# Mutations in a minibinder against lotus thioredoxin H2-1-like

The binder covered a helical stretch and neighbouring loops on thioredoxin H2-1-like from *Nelumbo nucifera*, a surface where aliphatic and aromatic side chains lay among polar and charged ones. All structures and binding effects described here were computed, and none was measured.

Target sequence, possibly one domain of the protein: MSSVQIPAGGKLYNFYDESTVQPILHNKDKMVLAFFSDPQDIDSFYYEQYVKRLAAQYLSVVFIKIDGKSLKNIAKTWKVNEFPTSVLIEKGDPKGTIVGRREGDLLKLLGKKHEQK

Starting binder, 94 residues: GISFEEAESNLKTAVLRFFKFKVENEGNPGALGRLEELAEAMLAALREAKRAVGTEADRRKFEKVVSQVREFFERTAADPHMREYRRRFEEALQ

The predicted pose of the binder on its target:
Amino acid sequence: MSSVQIPAGGKLYNFYDESTVQPILHNKDKMVLAFFSDPQDIDSFYYEQYVKRLAAQYLSVVFIKIDGKSLKNIAKTWKVNEFPTSVLIEKGDPKGTIVGRREGDLLKLLGKKHEQK
Amino acid sequence: GISFEEAESNLKTAVLRFFKFKVENEGNPGALGRLEELAEAMLAALREAKRAVGTEADRRKFEKVVSQVREFFERTAADPHMREYRRRFEEALQ
Repeated sequence: MSSVQIPAGGKLYNFYDESTVQPILHNKDKMVLAFFSDPQDIDSFYYEQYVKRLAAQYLSVVFIKIDGKSLKNIAKTWKVNEFPTSVLIEKGDPKGTIVGRREGDLLKLLGKKHEQK
Repeated sequence: GISFEEAESNLKTAVLRFFKFKVENEGNPGALGRLEELAEAMLAALREAKRAVGTEADRRKFEKVVSQVREFFERTAADPHMREYRRRFEEALQ
């Protein structure tokens, strides 16, 4: 039993296991904002607080937090070498990457996607 | 003495514990005792890291952590307990 359900929008969801996160990253229904974090990095802490607020504003996008130190294979697959990093994903394909605490750039990325209907 | 690398790592850990606990326990007066314990641990780690600064590179890294903590105090300034912790933090830097 037990397939990973695609989370409802509105929250930032934490994932610590590859088996639970991979179906979400490749889902066919919803865009995913994958926030790659380092639990020992203070800038990742600050960025997480911002990303949580964005998750509440962009209900159609699934926001997930991935511990990039624990899930190194996933970080490598998405070419994440620094933390914090955000990757916008659609059907398993990267649509944009923001490296660092660049909150304005993340907001533009999310808004840009809506403009590209 | 411990190395600056170890002292900085300890400081970042103490800072993150303090930050996370404050955020997770906002508005909970029952958490004030634990918050005080975490603040004291952060201040102790700060003093150790300050003492361990040896090179200019160490100093820049130390000042980055200081700046990150000041940012948190600015964001939490509405809480009088956090204003008191900020005063103790700044005193420890002198």

From the binder's first helix, Thr13 hydrogen-bonded to target Gln40, while Val15, Leu16, Phe19 and Lys20 together covered target Gln40, Ile42, Phe45 and Tyr46. From its third helix, Gln68, Glu71, Phe72 and Arg75 gathered around target Tyr46. Each variant was made from, and compared with, the best design so far, called the baseline.

## Threonine 13 to asparagine and glutamine 68 to lysine

Together, these mutations were predicted to weaken the interaction greatly. Binder Thr13 had hydrogen-bonded to target Gln40, and binder Gln68 had rested against Ile42 and hydrogen-bonded to Asp43 and Tyr46. The variant could not be placed reliably on the target. Lysine cannot both donate and accept hydrogen bonds as an amide does, and asparagine changes the reach of the polar group, so either could have been responsible. Both were discarded.

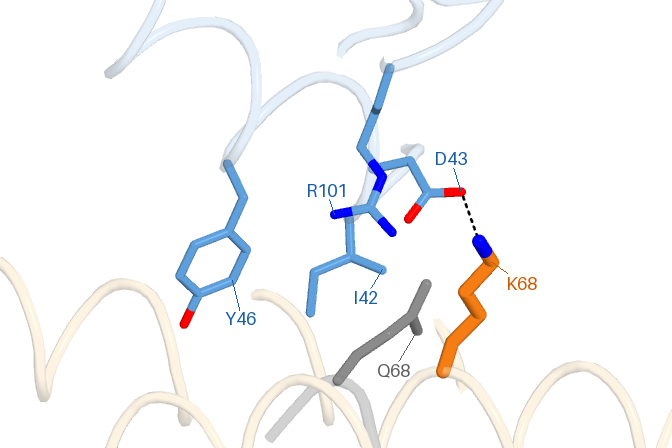
Glutamine 68 to lysine, with the old side chain in gray, the new one in orange, and target Ile42, Asp43, Tyr46 and Arg101 in blue. In every panel, a dashed line is a polar contact in that particular model; some don't hold up in repeat predictions, and the text doesn't count them.

## Leucine 16 to phenylalanine and lysine 20 to glutamate

As a result of this pair, much predicted affinity was lost. Binder Leu16 had contacted target Gln40, Ile42 and Phe45, and binder Lys20 had lain against Phe45. No dependable binding arrangement emerged. A rigid ring may have fitted the leucine site poorly, or glutamate may have been repelled by target Glu48. The baseline was unchanged.

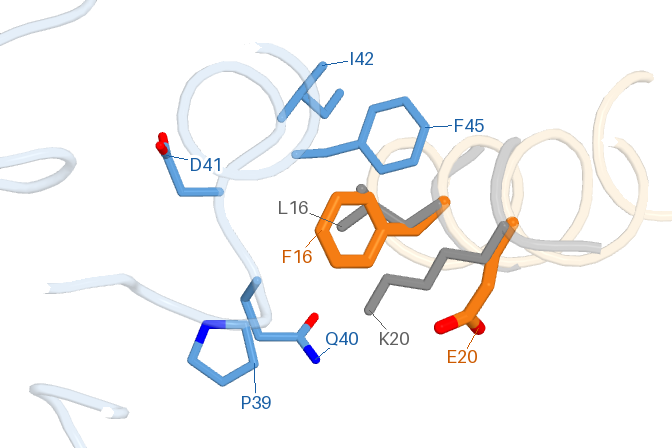
Leucine 16 to phenylalanine and lysine 20 to glutamate, overlaid on the earlier pose with target Gln40, Ile42 and Phe45.

## Phenylalanine 72 to tyrosine

With this mutation, the binder was expected to bind far less tightly. Binder Phe72 had lain against target Phe45 and Tyr46, with a backbone-mediated hydrogen bond to the latter. The variant's position on the target was uncertain. A hydroxyl may be costly in such nonpolar surroundings, although no trustworthy contacts were available to show this. Phe72 was retained.

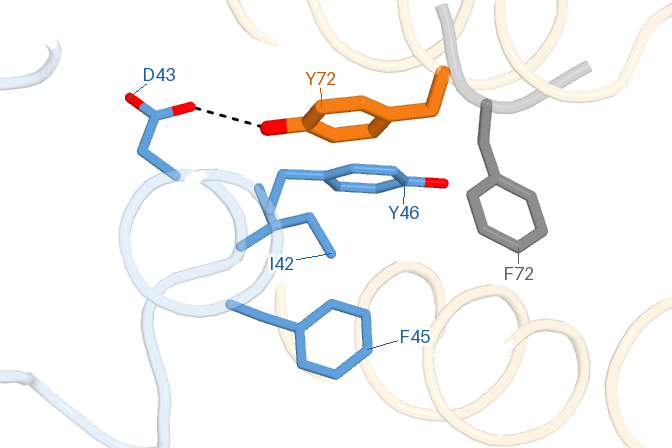
Phenylalanine 72 to tyrosine, near target Ile42, Asp43, Phe45 and Tyr46.

## Valine 53 to isoleucine

When this mutation was made, predicted binding stayed about the same. Position 53 lay in a binder loop, and neither side chain made lasting contact with the target, consistent with an extra methyl group mattering little. The baseline kept valine.

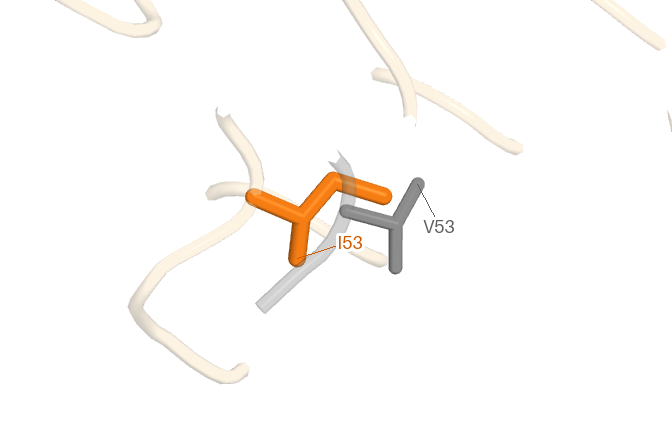
Valine 53 to isoleucine, with no target residue close enough to be drawn.

## Valine 15 to tryptophan and lysine 20 to tyrosine

For this pair, predicted binding was much lower. Binder Val15 had contacted target Ile42, and binder Lys20 had contacted Phe45. The variant had no well-defined placement. Tryptophan is far larger than valine and may have crowded Ile42, but this variant alone could not separate the two mutations. It was set aside.

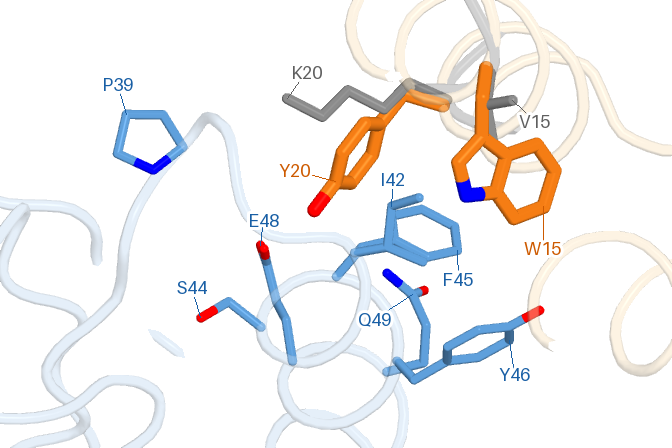
Valine 15 to tryptophan and lysine 20 to tyrosine, overlaid on the earlier pose with target Ile42, Phe45, Tyr46 and Glu48.

## Valine 15 to leucine and valine 23 to aspartate

These mutations were predicted to weaken the interaction severely. Binder Val15 had sat against target Ile42, whereas binder Val23 had only grazed Phe45 and Gln49. The resulting complex was too uncertain to interpret. Leucine may have been too long for its site, or aspartate may have put an unpaired charge beside the Phe45 ring. Both valines stayed.

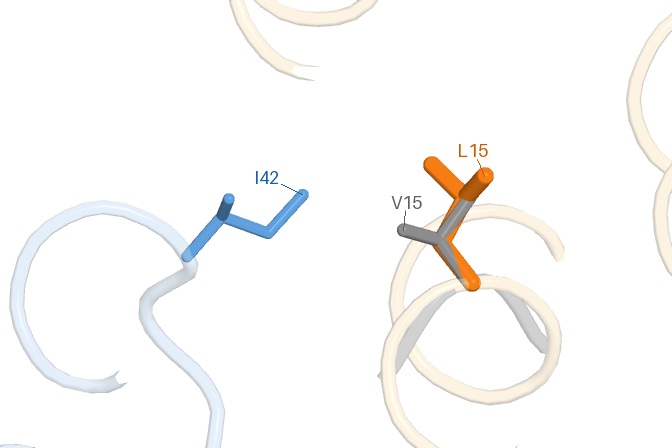
Valine 15 to leucine, beside target Ile42.

## Valine 65 to lysine and phenylalanine 72 to leucine

This pair brought a large loss of predicted affinity. Binder Val65 had lightly brushed target Ile42, and binder Phe72 had spanned Phe45 and Tyr46. No reliable binding mode was found. Removing a ring from the aromatic cluster and placing a charge near Ile42 were both plausible causes. Neither mutation was kept.

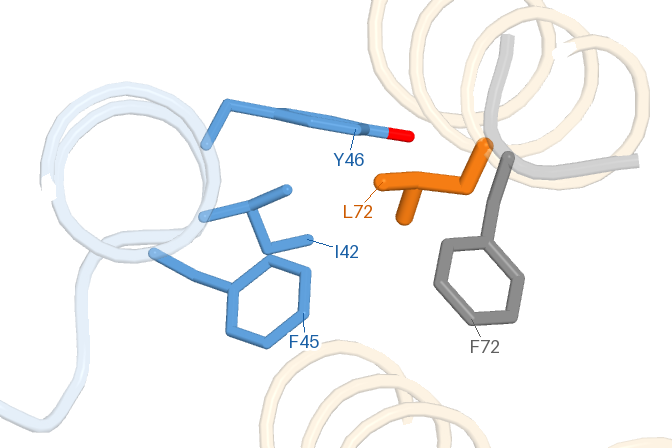
Phenylalanine 72 to leucine, overlaid on the earlier pose with target Ile42, Phe45 and Tyr46.

## Lysine 20 to tyrosine

With this mutation alone, the binder was expected to bind more tightly. Binder Lys20 had contacted only target Phe45. Tyr20 kept that contact, extended to Glu48 and hydrogen-bonded to it. Tyrosine appeared to suit this boundary between nonpolar and charged surface, offering a ring to the phenylalanine and a hydroxyl to the carboxylate. The result also pointed to Trp15 as the likely liability in the earlier pairing. This variant became the baseline.

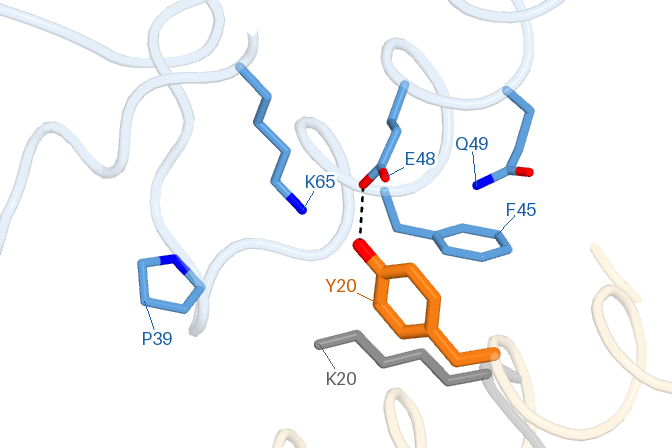
Lysine 20 to tyrosine, near target Phe45, Glu48, Gln49 and Lys65.

## Leucine 16 to methionine and alanine 44 to arginine

When these mutations were introduced, predicted binding went up. Binder Met16 retained the leucine's contacts with target Ile42 and Phe45, but reached Pro39 and Asp41 in place of Gln40. Binder Ser9 meanwhile gained hydrogen bonding to Gln40. Position 44, in the binder's second helix, had no persistent target contact before or after. Flexible methionine may have settled differently against the target loop, but an indirect effect of Arg44 could not be excluded. Both were carried forward.

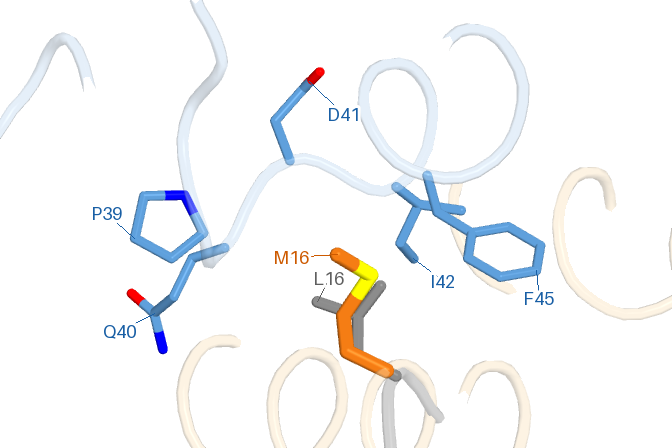
Leucine 16 to methionine, beside target Pro39, Gln40, Asp41, Ile42 and Phe45.

## Serine 9 to histidine and valine 65 to lysine

For this pair, predicted binding was far lower. Binder Ser9 had hydrogen-bonded to target Gln40, and binder Val65 had been at the fringe of Ile42. The variant could not be positioned with confidence. Histidine may have been too bulky to replace the serine. Lys65 had also been present in an earlier, similarly poor binder variant, which made it suspect, though it was never tested alone. The baseline stood.

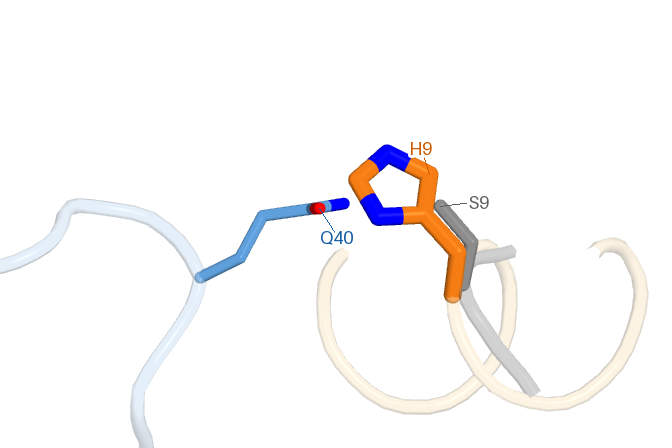
Serine 9 to histidine, overlaid on the earlier pose with target Gln40.

## Methionine 16 to leucine and phenylalanine 19 to leucine

These mutations were predicted to strengthen the interaction greatly. The restored binder Leu16 contacted target Gln40, Asp41, Ile42 and Phe45, giving up the methionine's contact with Pro39. Binder Leu19 touched only Phe45, whereas Phe19 had also reached Tyr46, and the hydrogen bonding from binder Ser9 to Gln40 disappeared.

The contacts did not account for so large a gain. The smaller residue at position 19 may have let the helices seat better around the target's rings, but that mutation was not isolated. The variant, carrying Tyr20, Arg44 and both leucines, became the baseline.

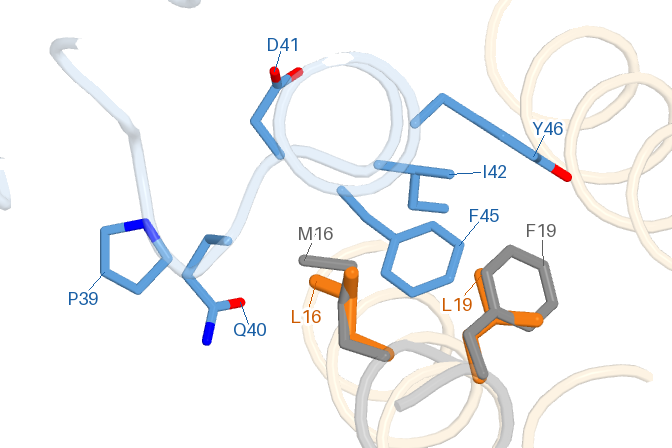
Methionine 16 to leucine and phenylalanine 19 to leucine, near target Gln40, Asp41, Ile42, Phe45 and Tyr46.

## Leucine 16 to isoleucine and tyrosine 20 to phenylalanine

As a result of these mutations, predicted affinity fell sharply. Binder Ile16 still met target Gln40, Asp41 and Ile42 but no longer reached Phe45, perhaps because isoleucine branches closer to the backbone. Binder Phe20 remained against Phe45 and Glu48 but, lacking a hydroxyl, lost the hydrogen bond to Glu48. Each conservative change thus removed a specific interaction, and their shares of the loss were unresolved. Both were rejected.

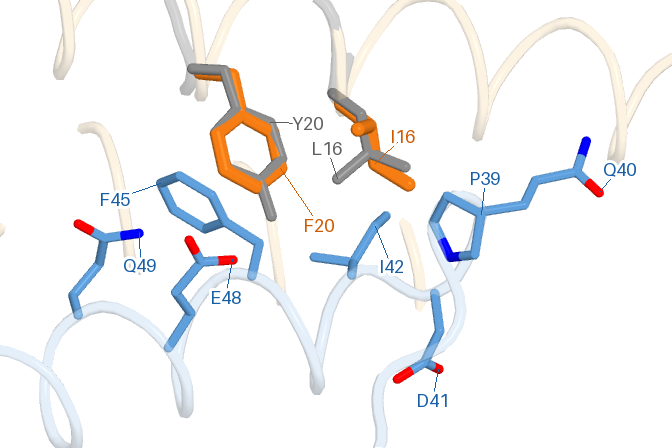
Leucine 16 to isoleucine and tyrosine 20 to phenylalanine, near target Gln40, Ile42, Phe45 and Glu48.

## Valine 23 to phenylalanine and arginine 75 to lysine

With this pair, the binder was expected to bind less tightly. Binder Val23 had by now settled against target Phe45, and Phe23 added contact with Gln49. Binder Lys75, like the arginine, lay against Tyr46 and close to the positive charge of target Arg101. Binder Ser9 regained a hydrogen bond to Gln40. The added contacts left the decline unexplained, although lysine lacks the flat guanidinium group that can stack on an aromatic ring. Neither mutation was adopted.

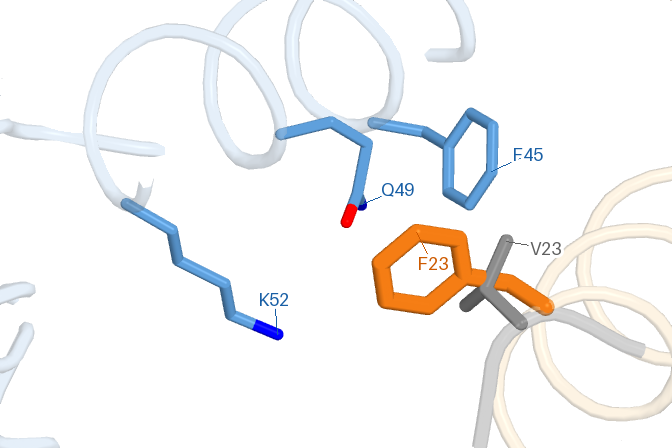
Valine 23 to phenylalanine, near target Phe45, Gln49 and Lys52.

## Glutamate 71 to lysine and phenylalanine 72 to tyrosine

When this pair was introduced, predicted binding went down. Binder Lys71 stayed against target Tyr46 but lost the glutamate's salt bridge to Arg101, while binder Tyr72 preserved the phenylalanine's contacts. Elsewhere, binder Leu16 lost Asp41 and Phe45, binder Tyr20 gained a hydrogen bond to target Lys65, and binder Arg75 was no longer close to Arg101, suggesting a shifted interface. The charge reversal was a plausible cause, but Tyr72, although accommodated here, had been unfavorable alone. The baseline was retained.

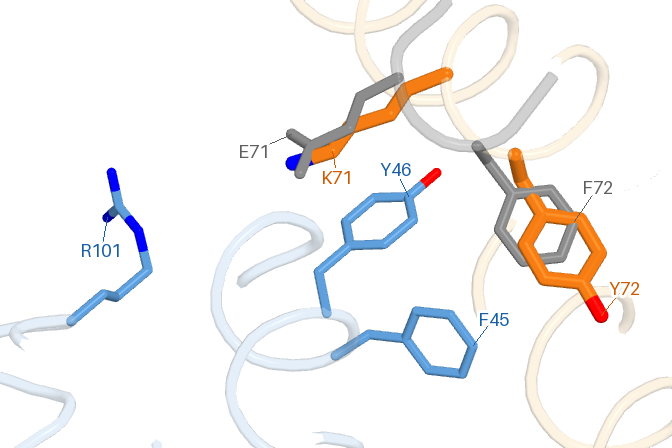
Glutamate 71 to lysine and phenylalanine 72 to tyrosine, near target Phe45, Tyr46 and Arg101.

## Tyrosine 20 to isoleucine

For this mutation, predicted binding was lower. Binder Ile20 still contacted target Phe45 but neither touched Glu48 nor hydrogen-bonded to it. This supported the inference that position 20 needed tyrosine's reach and hydroxyl in addition to nonpolar surface. Tyr20 was kept.

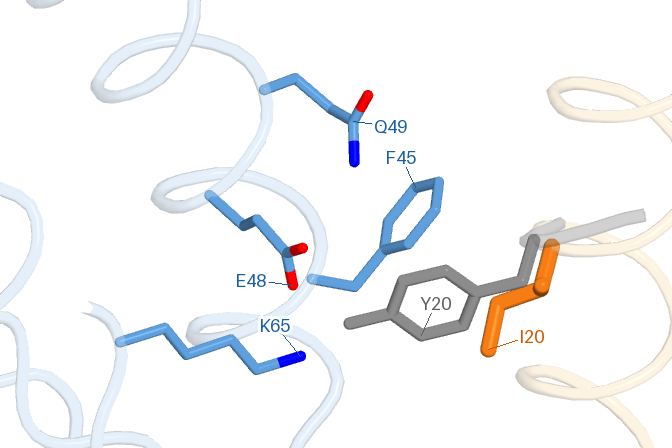
Tyrosine 20 to isoleucine, near target Phe45, Glu48, Gln49 and Lys65.

## Valine 23 to tryptophan

This mutation was predicted to weaken the interaction. Binder Trp23 kept the valine's contact with target Phe45, and also lay against Gln49 and hydrogen-bonded to it. These gains did not explain the outcome. Together with the Phe23 variant, the result suggested that a large ring here cost more in fit than it returned in contact. Val23 remained.

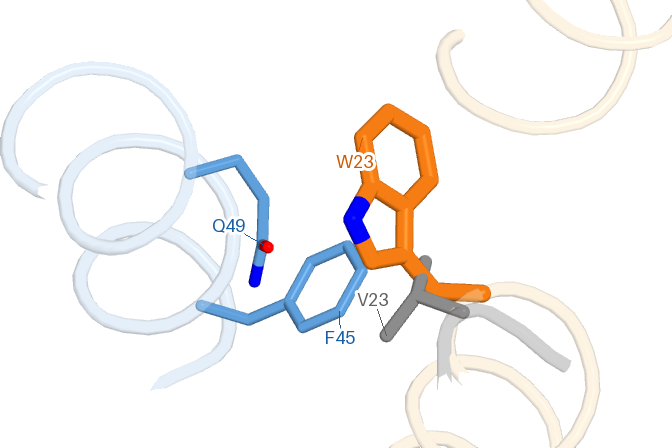
Valine 23 to tryptophan, beside target Phe45 and Gln49.

## The final design and the target's preferences

The best design arose from methionine 16 to leucine with phenylalanine 19 to leucine. It differed from the start at Leu19, Tyr20 and Arg44, had a confidently modelled interface, and was predicted to bind far more tightly.

Final binder: GISFEEAESNLKTAVLRFLYFKVENEGNPGALGRLEELAEAMLRALREAKRAVGTEADRRKFEKVVSQVREFFERTAADPHMREYRRRFEEALQ

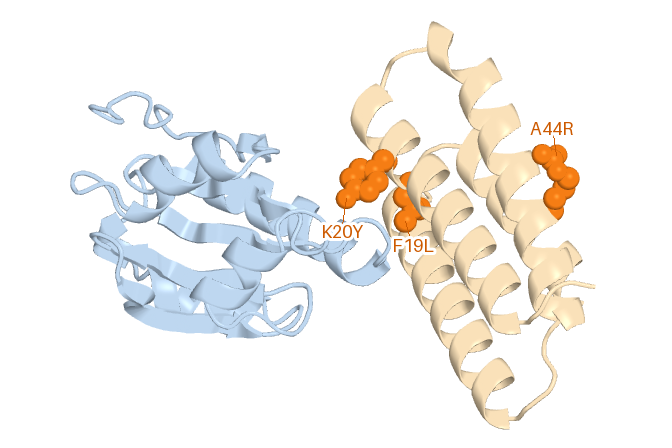
The final complex, with the target in pale blue, the binder in pale orange, and side chains that differ from the start as orange spheres.

The predictions favored a close nonpolar fit around target Ile42, Phe45 and Tyr46. On the binder, this meant compact aliphatic residues at Val15, Leu16, Leu19 and Val23, with Phe72 spanning the two target rings and Arg75 lying against Tyr46. Around that core, they favored matched polar partners: binder Thr13 for target Gln40, Tyr20 for Glu48, Gln68 for Asp43 and Tyr46, and Glu71 for Arg101. Binder Lys64 also formed a salt bridge with Asp43 in the final model.

Single mutations argued against isoleucine at binder position 20, tryptophan at 23 and tyrosine at 72. Paired mutations suggested, less firmly, avoiding extra bulk at 9 and 15, phenylalanine or isoleucine at 16, acidic residues at 20 and 23, loss of the hydroxyl at 20 or the ring at 72, and lysine at 65, 68, 71 or 75. Overall, the predictions favored side chains of suitable size and chemistry over those that simply touched more of the target.